This site asks a binder to cover a nonpolar strip of helical surface, lined with methionine, alanine and valine, while accommodating the acidic and basic side chains around it. The target is a GntR-family transcriptional regulator from Alcaligenaceae, and the starting design is a 65-residue minibinder that meets it with two helices and adjoining loops. None of these binders has been made or assayed, so every structure and every effect on binding is a computed prediction.

Target sequence: MTQTLTPPDATPGTRPKRKLYEAVFEAIAVDILQGTLPTGSALPTDSALCTRFGVSRTVIREAIQHLSSVGLLDVRHGAGTYINGSRQWDLLDPQLLTMMGRTGTIGFVIDDLLDIRRMFEVEAATLAAKRATPDDIRALEALLVRMRDPATTEQEHVALNLEFHGLLVQASHNRILQGLREQLRGVLTVMMNARHRQADAEMRTVSTAMHQMILDSIRERRPDRAQAVMLAHIQGAERSLQHEPR

Starting binder: MKEIFRDPEFIEGLKAFIRLFAEYLKNSGTPQSREFARSFVKLMRKVYPGDPEIQRLVDELEAEI

Predicted starting complex, target first:
């Protein structure tokens, strides 16, 4: 029996072990979302997909199972695999929503997502005014200090804005709102990055004033004022999306 | 100036916010919120110099700073 040293694990940054399955999932999802694989059509055979992607049947089967689990495919044993229409898609699946944002196909559900975001964000601010702890308030204050720092870039400000709304949901102490926020994290990130192209010093001035008044309403235990300011803030964000460049 | 500042629904949201801000400063307020109110007033006068309703609301807000 020969003793050998176990080689060190691959360093962070190499991605060979997840790439194959995830790459297949993403490629097929893009084809479905963009209509290259039309609703109701048959998915190519496992053999054709193995050839296309240069991977084993096991990898193809795992990708198909994942695509089926998010509602993009209908696997009919003995009768093939077919592309589902959008009514079958799991629109709460975070990976699917992220892919829709990346492919520019989020538009058919964007109004629905904005309705849901408005409802939970406004309620999160309202509940935070009732339930925030001193630690919650201190964390929100620290974010606002960073957001108004002149050294903060426009890209950093977008990230801090997303974090501020996340802390409001934490400060609401409502586990369902927290879970919903987490489920939507990917699509919220995509939406905030779209607003980044529109961010400037003037919009930062408006949003900073609104964020400060939301915090002050929470500190003073004024849920009605927190609600009203957050509604104005979210409605402004919704209108900004309507003014995207060509 | 960005087209968003000309959007009628965005402008209505700003007007509602200005009223809430003035009421907040009248009844309480902090040094930080007053600092932001000064910056906000300056911006509203720069962006909306010809909007008499906004300028009236901004006058009311500024009086509470």
């Amino acid at each position: 029996m020969t003793q050998t040293l176990t080689p060190p694990d691959a360093t962070p940054g190499t991605r060979p072990k997840r790439k194959l399955y995830e790459a297949v999932f993403e490629a097929i999802a893009v084809d479905i979302l963009q209509g290259t694989l039309p609703t109701g059509s048959a998915l190519p055979t496992d053999s054709a997909l193995c050839t296309r992607f240069g991977v084993s049947r096991t990898v193809i089967r795992e990708a198909i199972q994942h695509l089926s689990s998010v509602g993009l495919l209908d696997v009919r044993h003995g009768a093939g695999t077919y592309i589902n229409g959008s009514r079958q898609w799991d629109l709460l699946d975070p990976q699917l929503l992220t892919m829709m944002g990346r492919t520019g196909t989020i538009g058919f559900v964007i109004d629905d997502l904005l309705d849901i975001r408005r409802m939970f964000e406004v309620e999160a601010a309202t509940l935070a005014a009732k339930r925030a702890t001193p630690d919650d308030i201190r964390a929100l204050e620290a974010l606002l200090v960073r957001m108004r720092d002149p050294a903060t870039t426009e890209q950093e400000h977008v990230a801090l804005n997303l974090e501020f709304h996340g802390l409001l949901v934490q400060a609401s102490h409502n586990r369902i709102l927290q879970g919903l926020r987490e489920q939507l994290r990917g699509v919220l990130t995509v939406m905030m990055n779209a607003r980044h192209r529109q961010a400037d010093a003037e919009m930062r001035t408006v949003s900073t004033a609104m964020h400060q008044m939301i915090l002050d309403s929470i500190r003073e235990r004024r849920p009605d004022r927190a609600q009203a300011v957050m509604l104005a803030h979210i409605q402004g964000a919704e209108r900004s999306l309507q003014h995207e460049p060509r | 100036m960005k087209e968003i500042f000309r959007d009628p629904e965005f402008i209505e949201g700003l007007k509602a916010f200005i009223r809430l801000f003035a009421e907040y400063l009248k009844n309480s307020g902090t040094p930080q919120s007053r600092e932001f109110a000064r910056s906000f007033v300056k911006l509203m006068r720069k962006v909306y110099p010809g909007d008499p309703e906004i300028q009236r609301l901004v006058d009311e807000l500024e009086a509470e700073i």

Each mutant is built on the incumbent, the best design up to that point, and compared with it. Residues numbered up to 65 below belong to the binder, and all higher numbers belong to the target.

## Mutant 1: E9W and Y24K

On the binder's first helix, E9 forms a salt bridge with target R239, while Y24 hydrogen-bonds to D216 and lies against E220 and R225. With tryptophan and lysine in their places, the mutant underperforms badly in silico and is dropped. It has no reliable bound pose, so there are no new contacts to read, and either swap could be responsible.

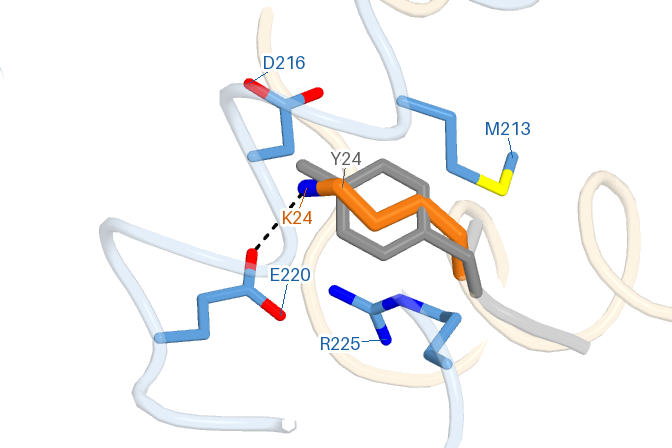
Y24K is shown with target M213, D216, E220 and R225, with the old side chain in gray, the new one in orange and target residues in blue. In every panel, a dashed line is a polar contact in that particular model; the text follows the consensus of the predictions, so the two can differ.

## Mutant 2: Y24F and F40I

Y24F removes the hydroxyl from the residue bonded to target D216, and F40I replaces a second-helix ring that rests on V206. Predicted binding is essentially unchanged, and the starting design stays. F24 keeps the tyrosine's neighbors and adds M213, while I40 touches T205, V206 and A209. The hydrogen bond looks dispensable, although one swap could be offsetting the other.

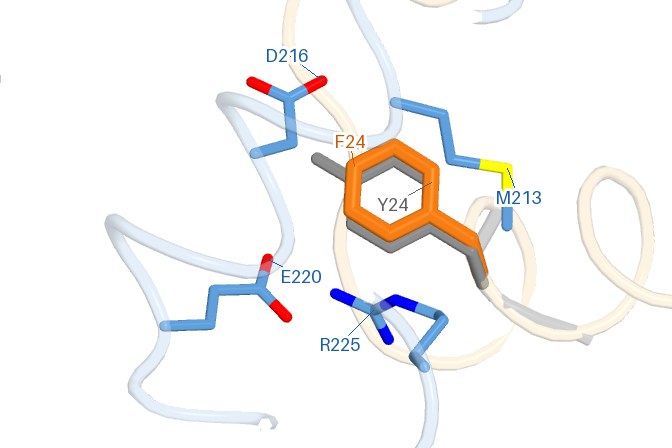
Y24F is shown among target M213, D216, E220 and R225.

## Mutant 3: D7Q

D7, in the binder's N-terminal loop, makes a salt bridge with target R239 and a hydrogen bond with H243. Swapping it for glutamine is predicted to weaken binding, so aspartate stays. Q7 finds no lasting partner, and binder E3 and I4 lose touch with H243 and S240, respectively. The charge pair may help hold the whole loop in place.

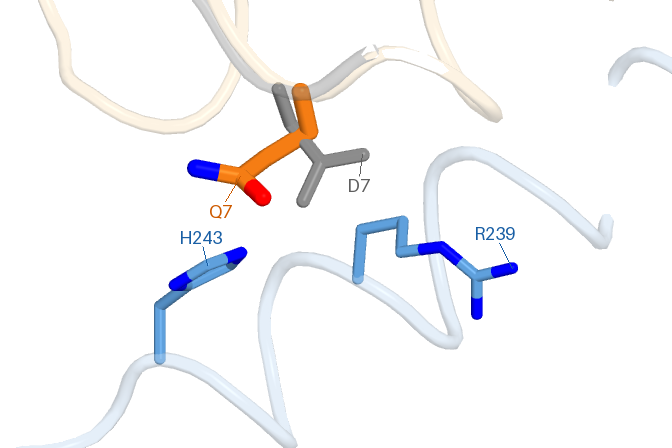
D7Q appears beside target R239 and H243.

## Mutant 4: F17V and L20A

Both swaps shrink side chains on the first helix, where F17 sits among target A209, M210, M213 and V229, and L20 touches M213 and A228. The pair is predicted to weaken binding sharply and is discarded. No convincing complex emerges. The smaller residues probably leave the nonpolar center underfilled, though their separate effects are unknown.

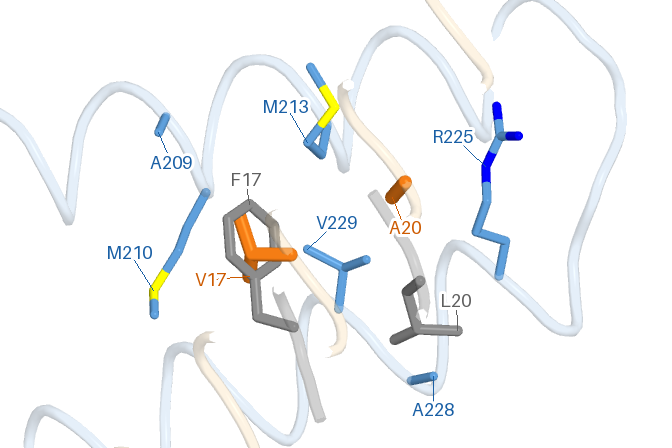
F17V and L20A are drawn with target A209, M210, M213, R225, A228 and V229.

## Mutant 5: L20I

L20, against target M213 and A228, becomes its isomer isoleucine. This mutant outperforms the starting design in silico and becomes the incumbent. I20 keeps A228 and trades M213 for R225 and V229, while binder Y24 picks up M213. Branching closer to the backbone seems to fit the same nonpolar volume better to this surface.

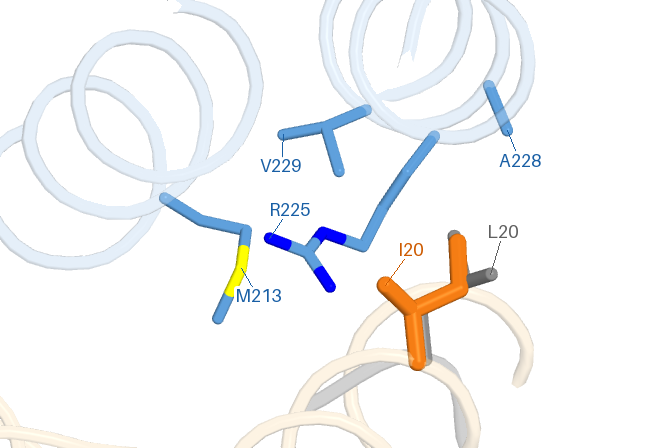
Target M213, R225, A228 and V229 surround the L20I swap.

## Mutant 6: F10T

Near the start of the first helix, F10 lies on target M203 and G236. Threonine here underperforms by a wide margin in silico and is not kept. The mutant cannot be placed on the target with confidence. Glycine leaves exposed backbone that a broad ring can cover, and a short polar side chain probably cannot reach it.

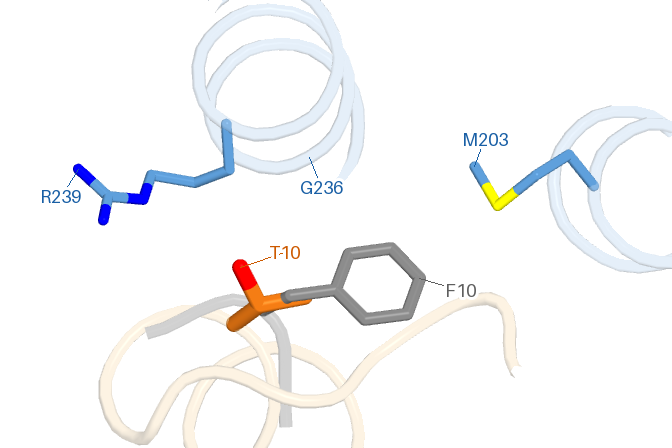
F10T, laid onto the earlier design's pose, is shown with target M203, G236 and R239.

## Mutant 7: D7E

This swap lengthens the loop acid that pairs with target R239 and hydrogen-bonds to H243. The prediction is weaker binding, and the incumbent stands. E7 still bonds to H243 and touches R239, but the salt bridge is gone. Charge alone appears insufficient, since the extra methylene likely misplaces the carboxylate.

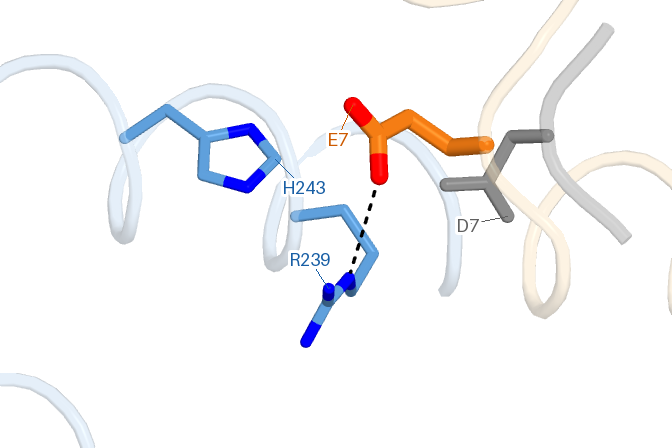
D7E is drawn next to target R239 and H243.

## Mutant 8: T30S and Q32E

T30, in the loop between the binder's helices, has no stable target contact, and Q32, on the second helix, hydrogen-bonds to target R148. Together the swaps are predicted to strengthen binding, and both carry forward.

S30 hydrogen-bonds to D216, while E32 rests against Q212 instead of R148. Binder S33 also gains a hydrogen bond to D216, Y24 gains one to E220, and F36 reaches A209. A fuller set of hydroxyl donors along the target's acidic edge may explain the gain, but neither swap can be credited alone.

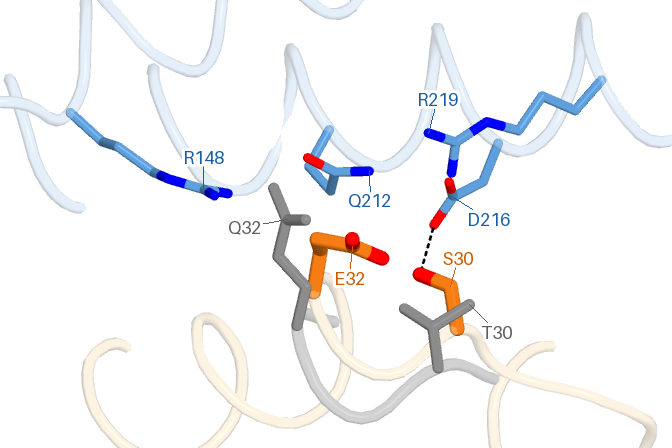
Q32E and T30S appear with target R148, Q212, D216 and R219.

## Mutant 9: S28Y

S28, in the same connecting loop, hydrogen-bonds to target E220. In silico, the tyrosine mutant severely underperforms the incumbent, so serine remains. No dependable pose is found. Tyrosine carries its hydroxyl much farther from the backbone, and its ring may crowd the turn.

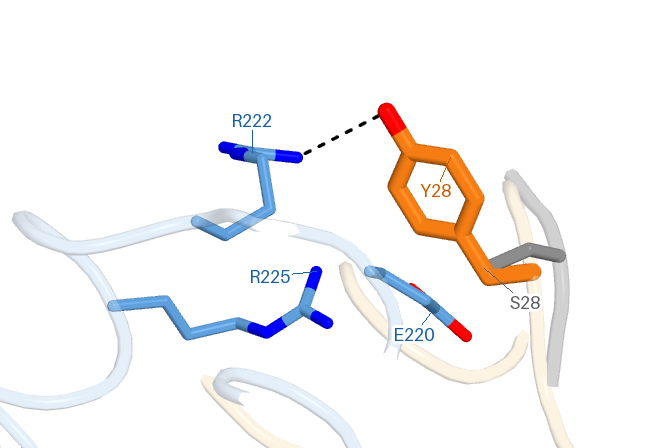
S28Y is shown near target E220, R222 and R225.

## Mutant 10: D7Q, S28R, L43N and K46N

In the loops, D7 engages target R239 and H243, and S28 bonds to E220. On the second helix, L43 leans on E202 and T205, and K46 forms a salt bridge with E202. Changing all four is predicted to weaken binding greatly, and none is retained. The bound arrangement becomes uncertain. D7Q is already unfavorable alone, and losing another salt bridge and a nonpolar contact may compound it.

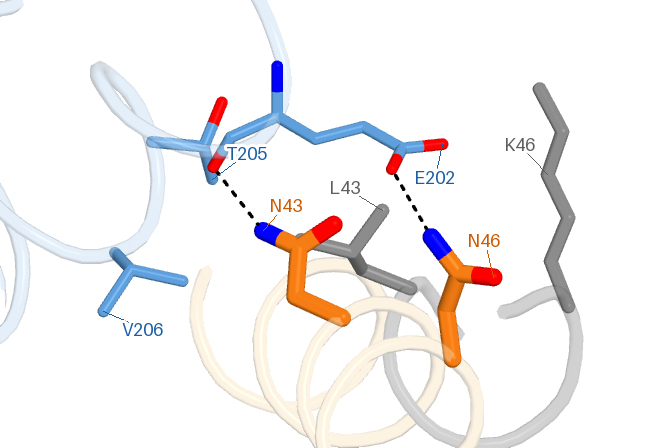
L43N and K46N are drawn with target E202, T205 and V206.

## Mutant 11: F10Y

The swap adds a hydroxyl to the ring covering target M203 and G236. The resulting design outperforms the incumbent in silico and replaces it. Y10 touches the same residues and makes no new hydrogen bond to the target. Elsewhere, binder K2 exchanges a hydrogen bond to the Q198 backbone for a salt bridge with E202, and L14 leaves V206. Keeping the ring likely preserves the packing, but the contacts do not clearly explain the gain.

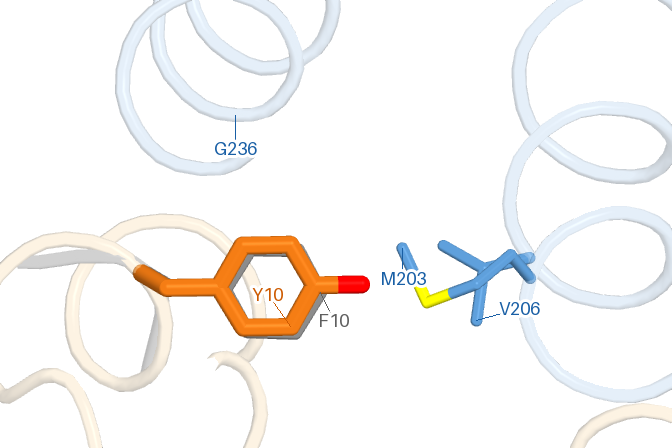
F10Y appears with target M203, V206 and G236.

## Mutant 12: I4E and E9H

I4, in the N-terminal loop, nestles among target M203, R239, S240 and H243, and E9 pairs with R239. This double mutant underperforms heavily in silico and is set aside. It yields no trustworthy pose. Putting a charge at a packed position and removing a salt bridge could each contribute.

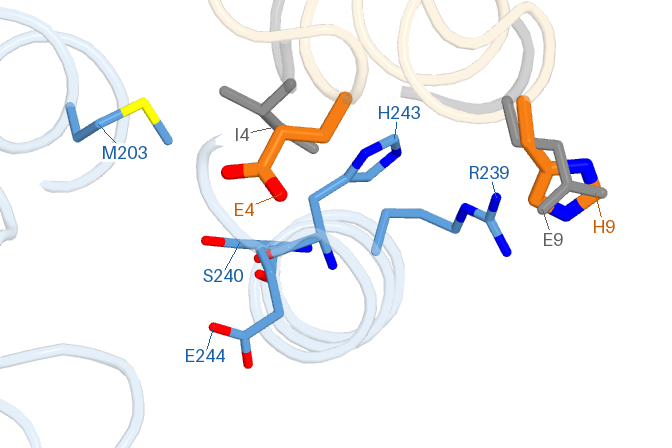
I4E and E9H, overlaid on the earlier design's pose, are shown with target M203, R239, S240, H243 and E244.

## Mutant 13: E9Y

Here E9, with its salt bridge to target R239, is the only residue changed. Tyrosine is predicted to weaken binding, and glutamate stays. Y9 still lies against R239 but cannot pair with its charge. Binder K2 also loses its bridge to E202, and Y10 loses M203. Aromatic contact with this arginine seems a poor substitute for an acid.

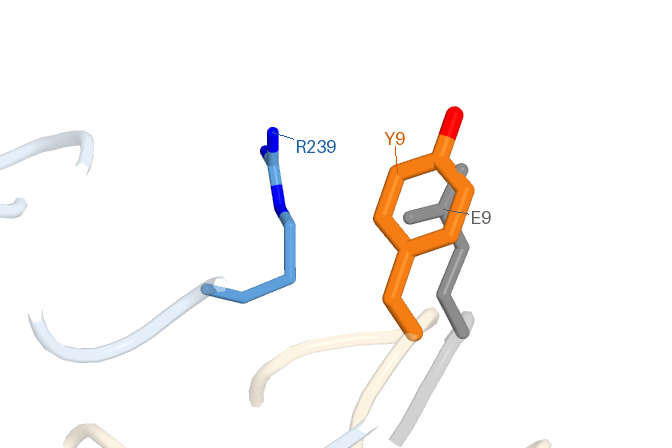
E9Y is drawn alongside target R239.

## Mutant 14: D7T

Threonine replaces the aspartate that bridges to target R239 and bonds to H243. A large loss of binding is predicted, leaving the incumbent in place. T7 merely touches H243, while binder I4 loses M203 and R239, and F5 loses E202. As with glutamine and glutamate, the salt bridge disappears, which supports the idea that aspartate's charge and length together secure the loop.

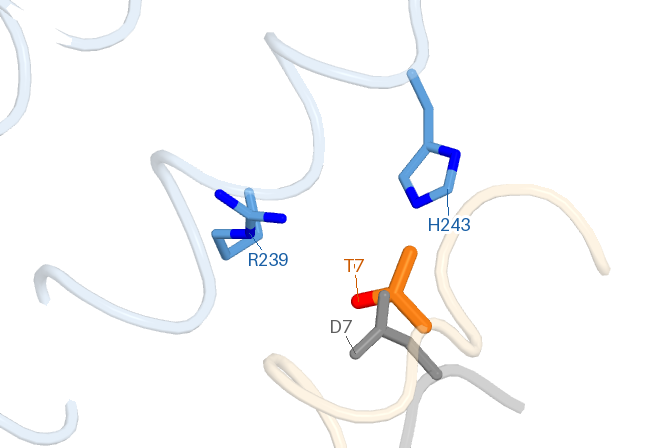
Target R239 and H243 are shown with the D7T swap.

## Mutant 15: D7V, Y10H, S28Y and F36S

D7 holds target R239 and H243, Y10 covers M203 and G236, and S28 bonds to E220. F36, on the second helix, spans R148, T208, A209 and Q212. The combination underperforms drastically in silico and goes no further. No well-defined complex is predicted. S28Y has a similar effect alone, so this result says little about the other swaps.

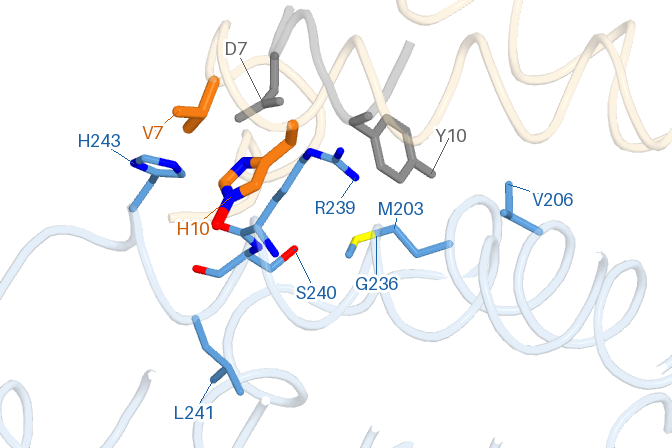
Y10H and D7V appear with target residues including M203, G236, R239 and H243.

## Mutant 16: G13I, F21Y, S33A and K46R

On the first helix, G13 only grazes target A232, and F21 rests on M213. On the second, S33 hydrogen-bonds to D216 and K46 pairs with E202. The four swaps are predicted to strengthen binding, and all enter the incumbent.

I13 now lies against A232 and Q235, Y21 touches A209 as well as M213, and R46 preserves the salt bridge. A33 gives up the hydrogen bond and just brushes Q212 and D216. Binder K2 loses its bridge to E202, Y10 leaves M203, and D7 loses its packing against R239 while keeping the charge pair. Filling the space beside the former glycine is a plausible source of the gain, but no mutant isolates it.

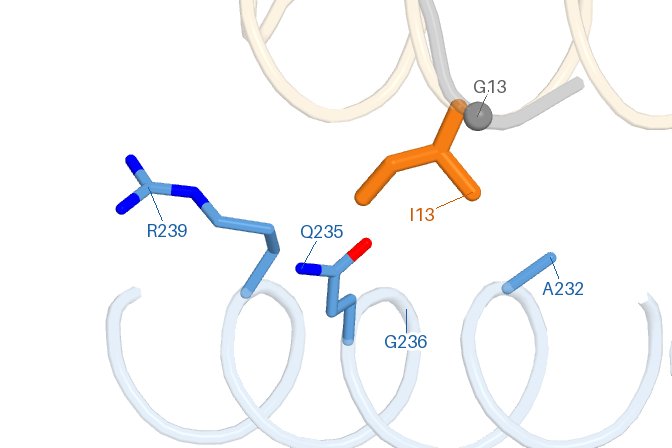
G13I is shown with target A232, Q235, G236 and R239.

## Mutant 17: Y24N

Y24 now touches target M213 and R225 and hydrogen-bonds to D216 and E220. Asparagine performs about as well in silico, and the incumbent keeps its tyrosine. N24 retains M213, R225 and the bond to E220. Binder I20 shifts from A228 to V229, and E32 gains contact with R148 and a salt bridge with R219, while Y10 loses R239 and Y21 loses A209. These changes may balance out, and the ring appears unnecessary in this setting.

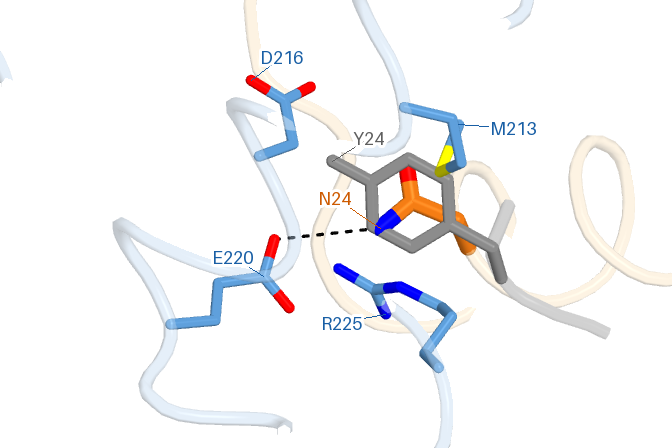
Y24N is drawn among target M213, D216, E220 and R225.

## The final design and what the target wants

The best design is mutant 16, which far outperforms the starting binder in silico and has a confidently predicted interface. It carries F10Y, G13I, L20I, F21Y, T30S, Q32E, S33A and K46R.

Final binder: MKEIFRDPEYIEILKAFIRIYAEYLKNSGSPEAREFARSFVKLMRRVYPGDPEIQRLVDELEAEI

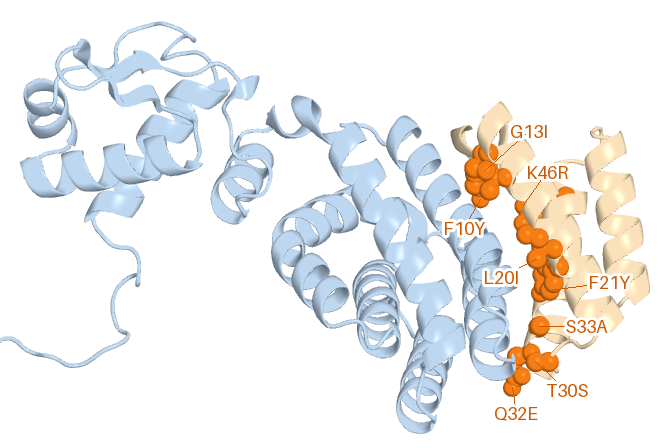
The whole final complex shows the target in pale blue and the binder in pale orange, with side chains that differ from the start as orange spheres.

The predictions favor a first helix that fills the target's nonpolar strip. That means an aromatic ring at binder position 10 over G236, preferably tyrosine, and isoleucine at 20 near A228. A large hydrophobe at 17, isoleucine at 13 and tyrosine at 21 also suit the strip, though their evidence comes from combined swaps. On the second helix, F36, F40 and L43 extend the packing and a basic residue at 46 pairs with E202, but none is tested alone.

At one edge, the predictions favor acids facing target R239, specifically aspartate at 7 and glutamate at 9, with nonpolar I4 packed nearby. At the other, they favor small hydroxyl donors, with serine at 28 facing E220 and, less certainly, serine at 30 facing D216. Position 24 appears more tolerant, accepting asparagine, or phenylalanine alongside F40I.

The changes to avoid, on this computed evidence, are shrinking the central nonpolar side chains, removing either acid beside R239, lengthening the acid at 7, and putting a bulky residue at 28.